# Fitting a nanobody to the helices of a bacterial ABM domain

A glutamate stands out on the helical face of the target, a bacterial ABM domain-containing protein, carrying its negative charge beside a nonpolar patch of leucine, alanine, valine and phenylalanine. Our binder is a nanobody modelled against this face. All structures and binding effects described here are computed, not measured.

Target sequence: MTITKRVTFIAKEGDEAKMKELLTAMVIPSKAEDGCILYDIYQYENNPRKFMAVETWRDEVALDGHKASAHYAVYKSSYEPFCDSKYSDELEILG

Starting nanobody: QVQLVESGGGSVQAGGSLRLSCAASGRTLKDYVVAWFRQAPGKERENVAVILALSGLTYYAESVKGRFTISRDNAKNTVYLQMNSLKPEDTAVYYCAAIPTGYYSGSRGGQSLYWGQGTQVTVSS

In silico complex, binder last:
């Protein structure tokens, strides 16, 4: 059973470009992972502080591999100083 | 393709300093987030420092904050890790990694980040 997650980030005011750079660095390496079905990062058009990741993994093993990756470690160690809030939801694909 | 070579490791007494270099060839590092990792025997690899490509901002693991400094010299295509006030717990193999920040142009399933082969740092008490 696939795992689909949405993760929302709200950057601190003035740190939008830093958050964008950090999240963008996740895209290419995440899409290259075995078991990555979907990995897209968005910035809201009318709120430059707000970003969203939507990701789908083949199974829990694939997601665990993502969390163990070097690019994930870089993101995890670096994002908090730029981030006002972060929250996530687990999703079920309907269509 | 980017090839990374670390250098500058060695043995030093506690309280001493070392400067590691991560020299790149093949492509310029200006478009890469560069990070230093370390791995002590029997332990998991950990991220110790990061330098962003565009902004040049830096981040450090709490265990090295205030003692280590990462820097970038784009003219030399090299990233450095200055390690001051070294402790025996800093003993590890140190690796640099380059993570692309731009559009991936290429075949599906290609390698997306690059590693050096590592340089040993040993800190004796």
């Amino acid at each position: 059973m696939t795992i689909t997650k949405r993760v929302t980030f709200i950057a601190k005011e003035g740190d939008e470009a830093k958050m964008k750079e950090l999240l963008t660095a996740m895209v290419i390496p995440s899409k290259a992972e075995d078991g990555c079905i979907l990995y897209d990062i968005y910035q809201y058009e009318n709120n430059p502080r707000k970003f969203m990741a939507v990701e789908t993994w083949r199974d829990e093993v694939a997601l665990d591999g993502h969390k163990a990756s070097a690019h994930y470690a870089v993101y995890k160690s670096s994002y908090e100083p730029f981030c006002d809030s972060k929250y996530s939801d687990e999703l079920e694909i309907l269509g | 393709q980017v090839q990374l070579v670390e250098s500058g490791g060695g043995s030093v007494q506690a309280g001493g300093s070392l400067r590691l270099s991560c020299a790149a060839s093949g492509r310029t590092l200006k478009d890469y987030v560069v990070a230093w990792f370390r791995q002590a025997p029997g332990k998991e690899r950990e991220n110790v420092a990061v330098i962003l490509a565009l902004s040049g901002l830096t981040y450090y693991a709490e265990s090295v904050k205030g003692r280590f400094t990462i820097s970038r010299d784009n003219a030399k295509n090299t990233v450095y890790l200055q390690m001051n006030s070294l402790k025996p717990e800093d003993t590890a193999v140190y690796y640099c990694a380059a993570i692309p920040t731009g559009y991936y142009s290429g075949s599906r399933g290609g390698q997306s980040l690059y590693w050096g082969q590592g340089t040993q740092v040993t800190v004796s008490s």

Numbering is sequential along each chain and follows no antibody scheme. The binder's CDR2 loop hydrogen-bonds to that glutamate, Glu21, while CDR3 lies against target Ala25, Ile28 and Pro29, and the framework covers target Ala70, Ala73 and Val74. Each mutant is built from and compared with the running best, initially this nanobody.

## L52I

The L52I variant of the binder is predicted to lose affinity. Binder Leu52 rests against target Glu21 and Leu22, but the mutant cannot be placed reliably. Isoleucine is the same size and branches nearer the backbone, so shape probably matters here.

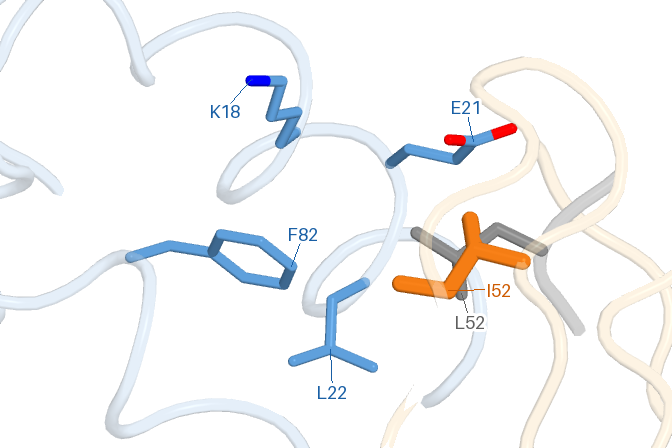
L52I beside target Lys18, Glu21, Leu22 and Phe82, with the old side chain gray, the new one orange and target residues blue. The close-ups each come from a single predicted structure, whose polar contacts are dashed; only those that persist from model to model count as bonds in the text.

## L54R

L54R brings no real predicted gain or loss, so leucine stays. Both residues lie against target Glu21 and hydrogen-bond to it through their backbone, a bond that needs no particular side chain. Arginine adds no salt bridge.

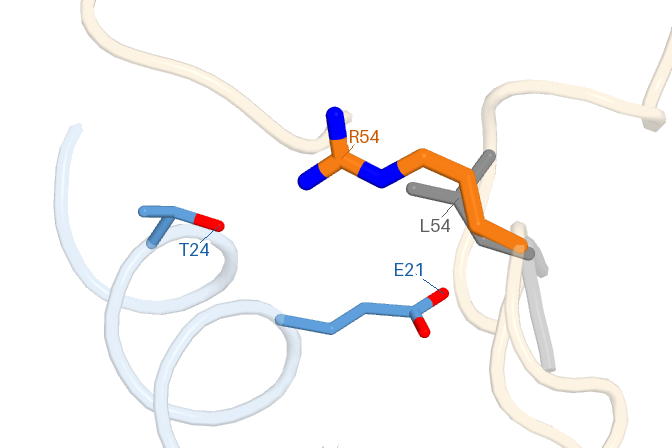
L54R beside target Glu21 and Thr24.

## R108Y

Applied to the running best, R108Y favors predicted binding and is carried forward. Neither residue at this CDR3 position touches the target steadily, so contacts do not explain the gain.

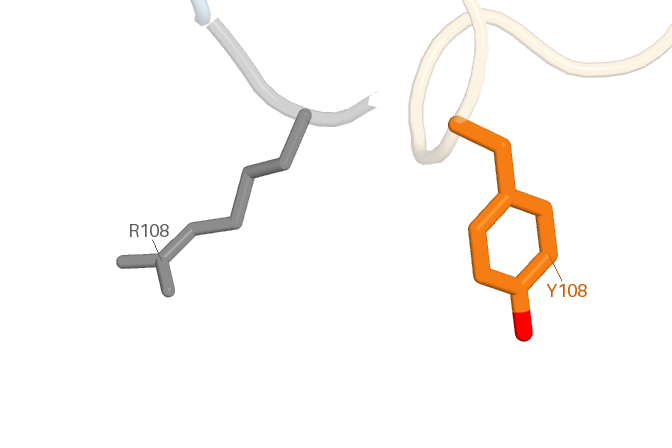
R108Y, with the old binder laid onto the new pose and no target residue close enough to draw.

## L57K

The L57K mutant loses modelled affinity. Binder Leu57 contacts target Lys18 and Phe82, whereas the lysine mutant has no dependable pose. A positive charge plausibly sits poorly next to another lysine.

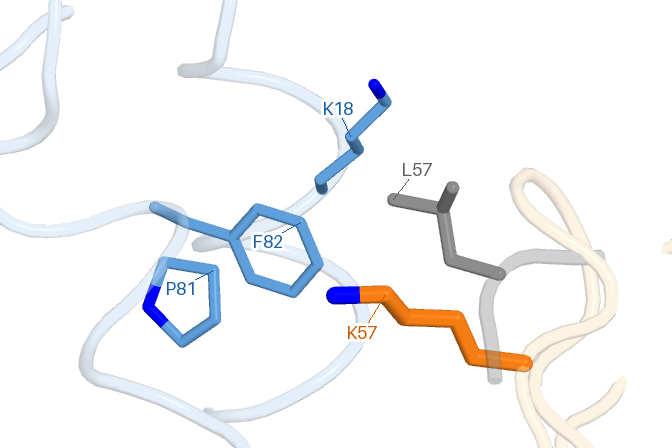
L57K beside target Lys18, Pro81 and Phe82.

## T101S

T101S is dropped, as it is predicted to bind far worse. The backbone of binder Thr101 hydrogen-bonds to target Thr24, and with serine the complex becomes uncertain. Serine could make the same bond, so threonine's methyl group may support packing or loop shape.

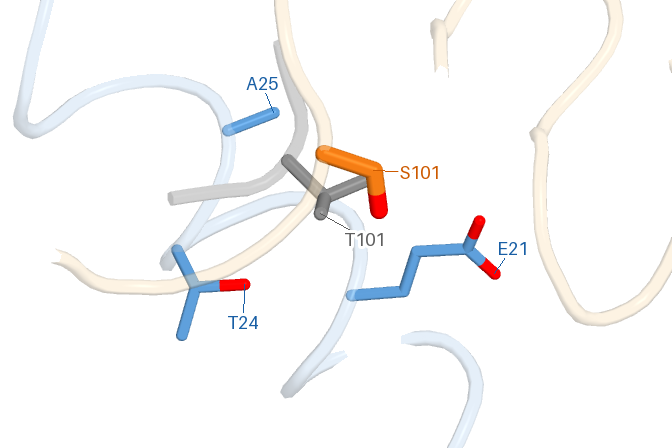
T101S beside target Glu21, Thr24 and Ala25.

## L52D/A53H/I99M/Q111W

Together, L52D/A53H/I99M/Q111W strongly disfavor computed binding. Beforehand, binder Leu52 meets target Phe82, the Ala53 backbone bonds to target Glu21, Ile99 covers target Ala25 and Val74, and Gln111 grazes target Ile28 and Pro29. No clear pose survives. Aspartate in a nonpolar contact is one suspect, but no replacement is isolated.

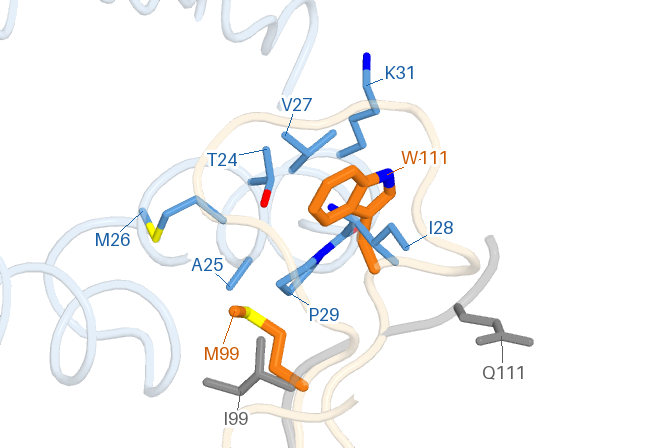
I99M and Q111W, laid onto the earlier pose, near target Ala25, Ile28 and Pro29.

## L52Y/L54F/I99L/T101K

The L52Y/L54F/I99L/T101K mutant loses much of its predicted affinity. The original residues engage target Phe82, Glu21, Ala25, Val74 and Thr24, and the new ones cannot be located with confidence. Added bulk, altered branching or the new charge could each contribute.

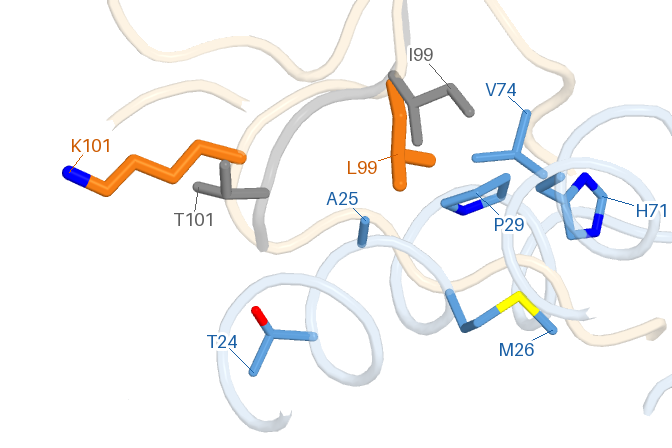
I99L and T101K, laid onto the earlier pose, near target Thr24, Ala25, His71 and Val74.

## I99V

I99V is discarded, with far weaker binding expected. Binder Ile99 spans two target helices at Ala25 and Val74. Valine, one carbon shorter, gives no trustworthy pose, which suggests that isoleucine's full reach is needed.

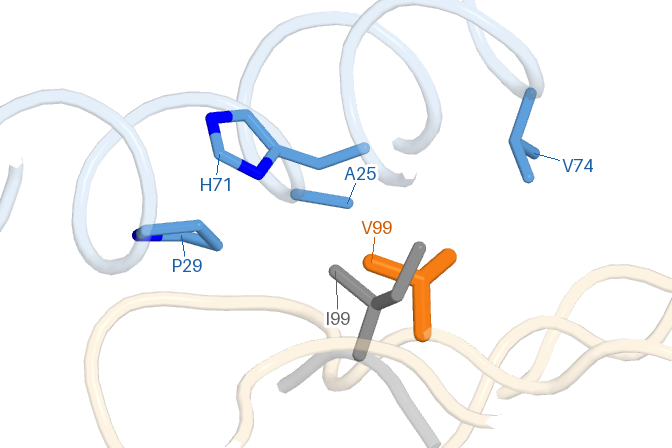
I99V beside target Ala25, Pro29, His71 and Val74.

## V33I/Y103L/G106T/S112G

Applied to the running best, V33I/Y103L/G106T/S112G favors modelled binding, and all four replacements are kept. Binder Ile33 packs against target Glu21, which valine only brushed, and Leu103 reaches target Val27, where tyrosine had no steady partner. Binder position 106 still makes no lasting contact, position 112 stays marginal, and Pro100 loses its packing against target Ile28. The new packing may explain the gain, though no single replacement can be credited.

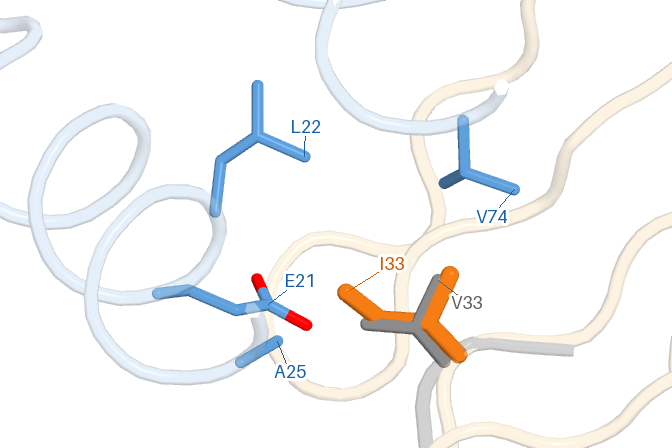
V33I beside target Glu21, Leu22, Ala25 and Val74.

## L52S/L54R/P100W/T101R

The L52S/L54R/P100W/T101R mutant suffers a large loss of computed affinity. In the running best, Leu52 touches target Phe82, Leu54 and Thr101 touch target Glu21, and Pro100 skims target Ala25. The mutant's placement is unresolved. L54R alone was neutral earlier, so suspicion leans toward the other three.

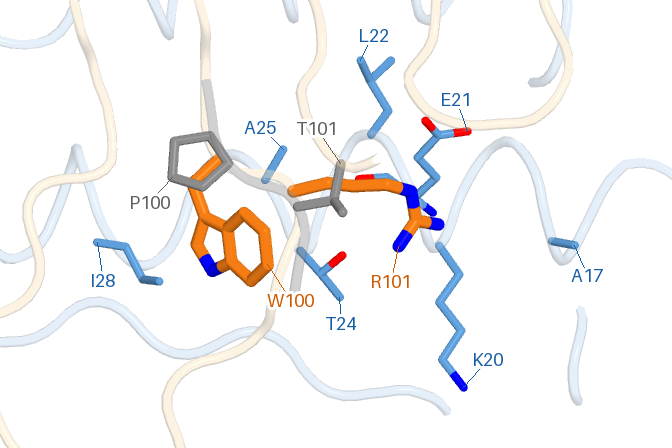
P100W and T101R, laid onto the earlier pose, near target Glu21, Thr24, Ala25 and Ile28.

## I99A

I99A is dropped for far worse predicted binding. Binder Ile99 now contacts target Ala25, His71 and Val74, and alanine leaves no convincing pose. As with valine, the shorter side chain probably leaves a gap between the helices.

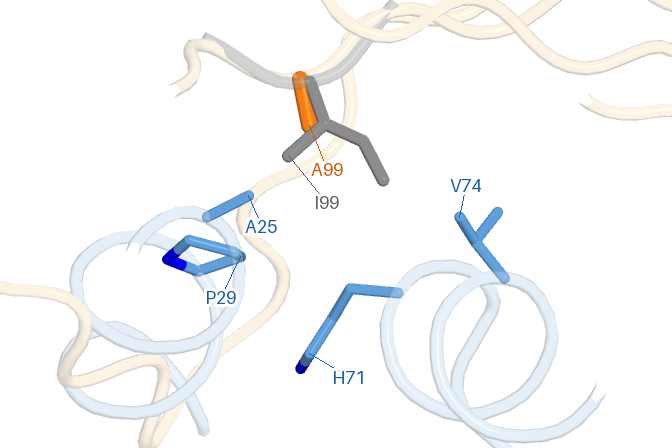
I99A, laid onto the earlier pose, near target Ala25, Pro29, His71 and Val74.

## S55D

S55D favors predicted binding and joins the running best. Binder Ser55 merely rests against target Lys18, whereas aspartate forms a salt bridge with it. Nearby, binder Leu52 gains target Leu22, and Leu54 moves its packing from target Glu21 to Ala17 and Lys18. Binder Tyr59 and Ile99 lose target Ser78 and His71, respectively. Either the charge pair or the repacking may supply the gain.

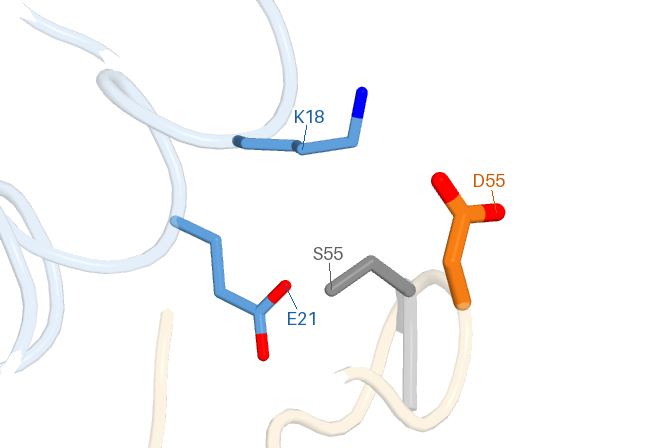
S55D beside target Lys18 and Glu21.

## L54N/L57W/T101K/L113R

The L54N/L57W/T101K/L113R mutant loses modelled affinity sharply. Several new contacts look attractive: binder Asn54 adds a hydrogen bond to target Glu21, Trp57 adds target Pro81, and Arg113 bonds to the target backbone at Ala32 and Ala70. However, binder Lys101 only grazes target Glu21, where threonine packed, and the pose shifts. Binder Asn47 loses its hydrogen bond to target Ser77, Phe37 leaves target Ala70, and Val50 slides from target Val74 to Ser78. The new bonds apparently fail to repay this disruption.

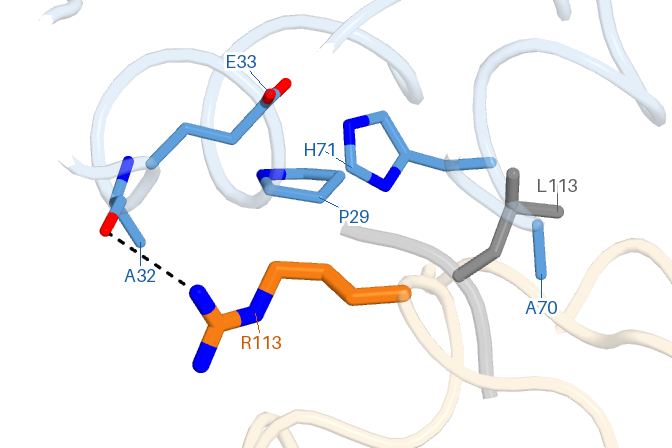
L113R, with the old binder laid onto the new pose, near target Ala32, Ala70 and His71.

## L52E

L52E is set aside, being expected to bind worse. Binder Glu52 keeps leucine's contacts with target Leu22 and Phe82 but brings a negative charge close to target Glu21. Repulsion and the cost of burying a carboxylate are likely causes. Binder Gly102 also loses its backbone bond to target Thr24.

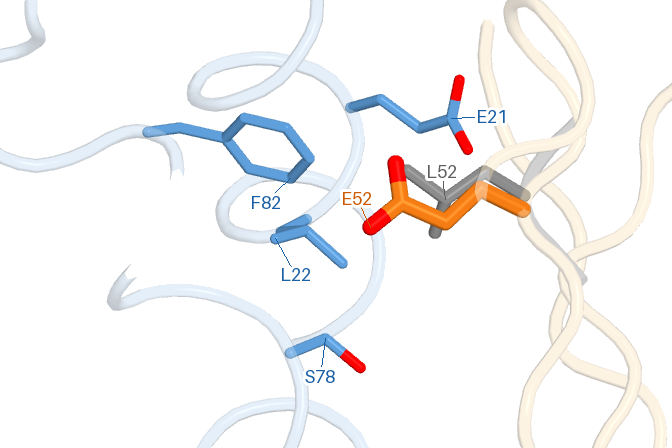
L52E beside target Glu21, Leu22, Ser78 and Phe82.

## V50F

Applied to the running best, V50F disfavors computed binding. Binder Phe50 keeps target Val74 and adds Ser78, and CDR3 gains some packing. Yet binder Ile33 loses target Leu22, Leu52 loses target Phe82, and Asn47 loses its bond to target Ser77. The ring may wedge its neighbors away.

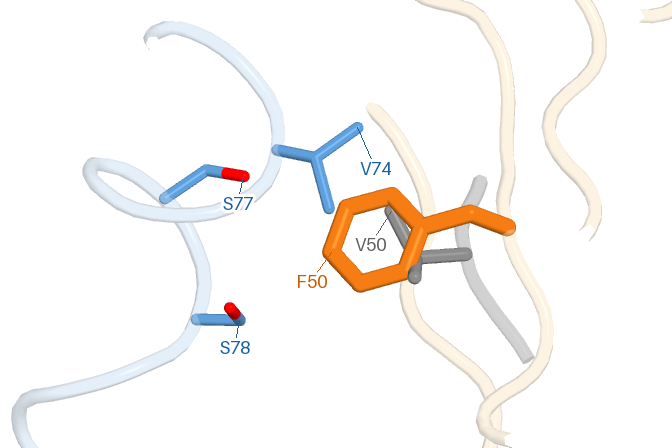
V50F beside target Val74, Ser77 and Ser78.

## L57Y

The L57Y mutant gains predicted affinity and becomes the running best. Binder Tyr57 keeps target Phe82 and trades Lys18 for Pro81. Aromatic rings often pack well against proline and phenylalanine, a plausible reason for the gain. Tryptophan also reached both, but other replacements obscured its effect.

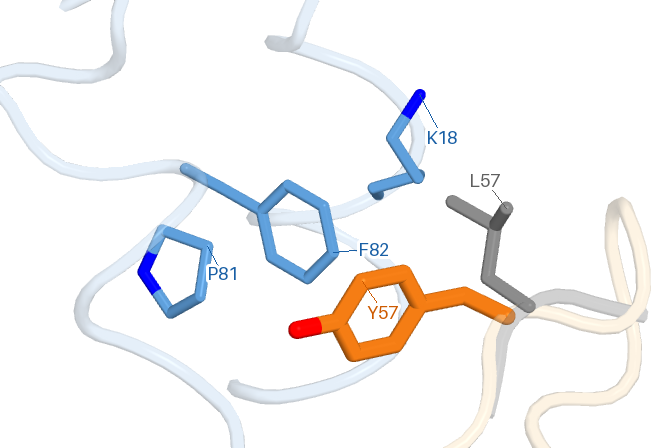
L57Y beside target Lys18, Pro81 and Phe82.

## D55S

D55S gives no clear computed gain or loss, so aspartate stays. Serine still touches target Lys18 but gives up the salt bridge, while binder Leu52 and Leu54 regain packing against target Glu21. Aspartate's earlier advantage therefore seems to depend on its surroundings, which now include binder Tyr57.

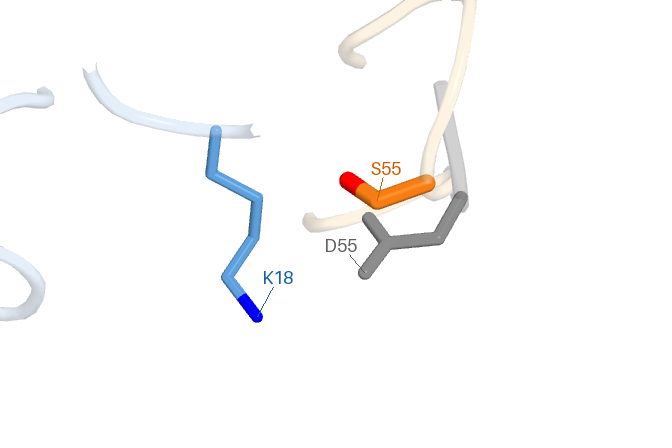
D55S beside target Lys18.

## P100L

Applied to the running best, P100L favors predicted binding and is kept. Leucine, like proline, only skims target Thr24, Ala25 and Ile28, and binder Leu113 loses target Ala70. These contacts do not explain the gain, though removing proline's backbone constraint might let CDR3 settle better.

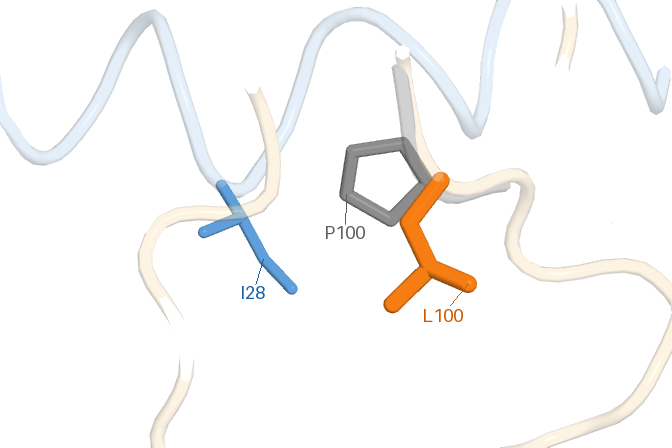
P100L beside target Ile28.

## The resulting nanobody

The overall best design carries V33I/S55D/L57Y/P100L/Y103L/G106T/R108Y/S112G. It is predicted to bind far better than the start, with a confidently modelled interface.

Final sequence: QVQLVESGGGSVQAGGSLRLSCAASGRTLKDYIVAWFRQAPGKERENVAVILALDGYTYYAESVKGRFTISRDNAKNTVYLQMNSLKPEDTAVYYCAAILTGLYSTSYGGQGLYWGQGTQVTVSS

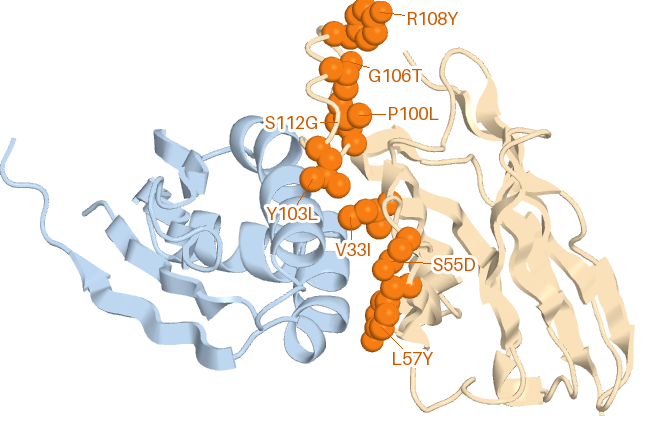
The final complex, with the target pale blue, the binder pale orange and side chains that differ from the start as orange spheres.

## What this target wants from a binder

The predictions favor closely fitted nonpolar side chains bordered by hydrogen bonds. Binder Ile99 spans target Ala25, His71 and Val74, Leu52 meets target Leu22 and Phe82, and a compact Val50 joins Phe37 on target Val74. Tyrosine suits binder position 57, against target Pro81 and Phe82.

Target Glu21 is held by the backbone of binder residues 53 and 54 and flanked by Ile33, Thr101 and Leu103. Binder Asn47 and Gly102 bond to target Ser77 and Thr24, respectively. Position 54 of the binder tolerates arginine, and Asp55 complements target Lys18, although serine does about as well alongside Tyr57. The predictions also prefer binder Leu100 and Tyr108, for reasons the contacts leave open.

On the binder, they argue against shortening Ile99 or Thr101, putting isoleucine or a negative charge at 52, placing lysine at 57, or enlarging Val50 to phenylalanine. They also give little reason to seek new contacts at the price of shifting the established pose.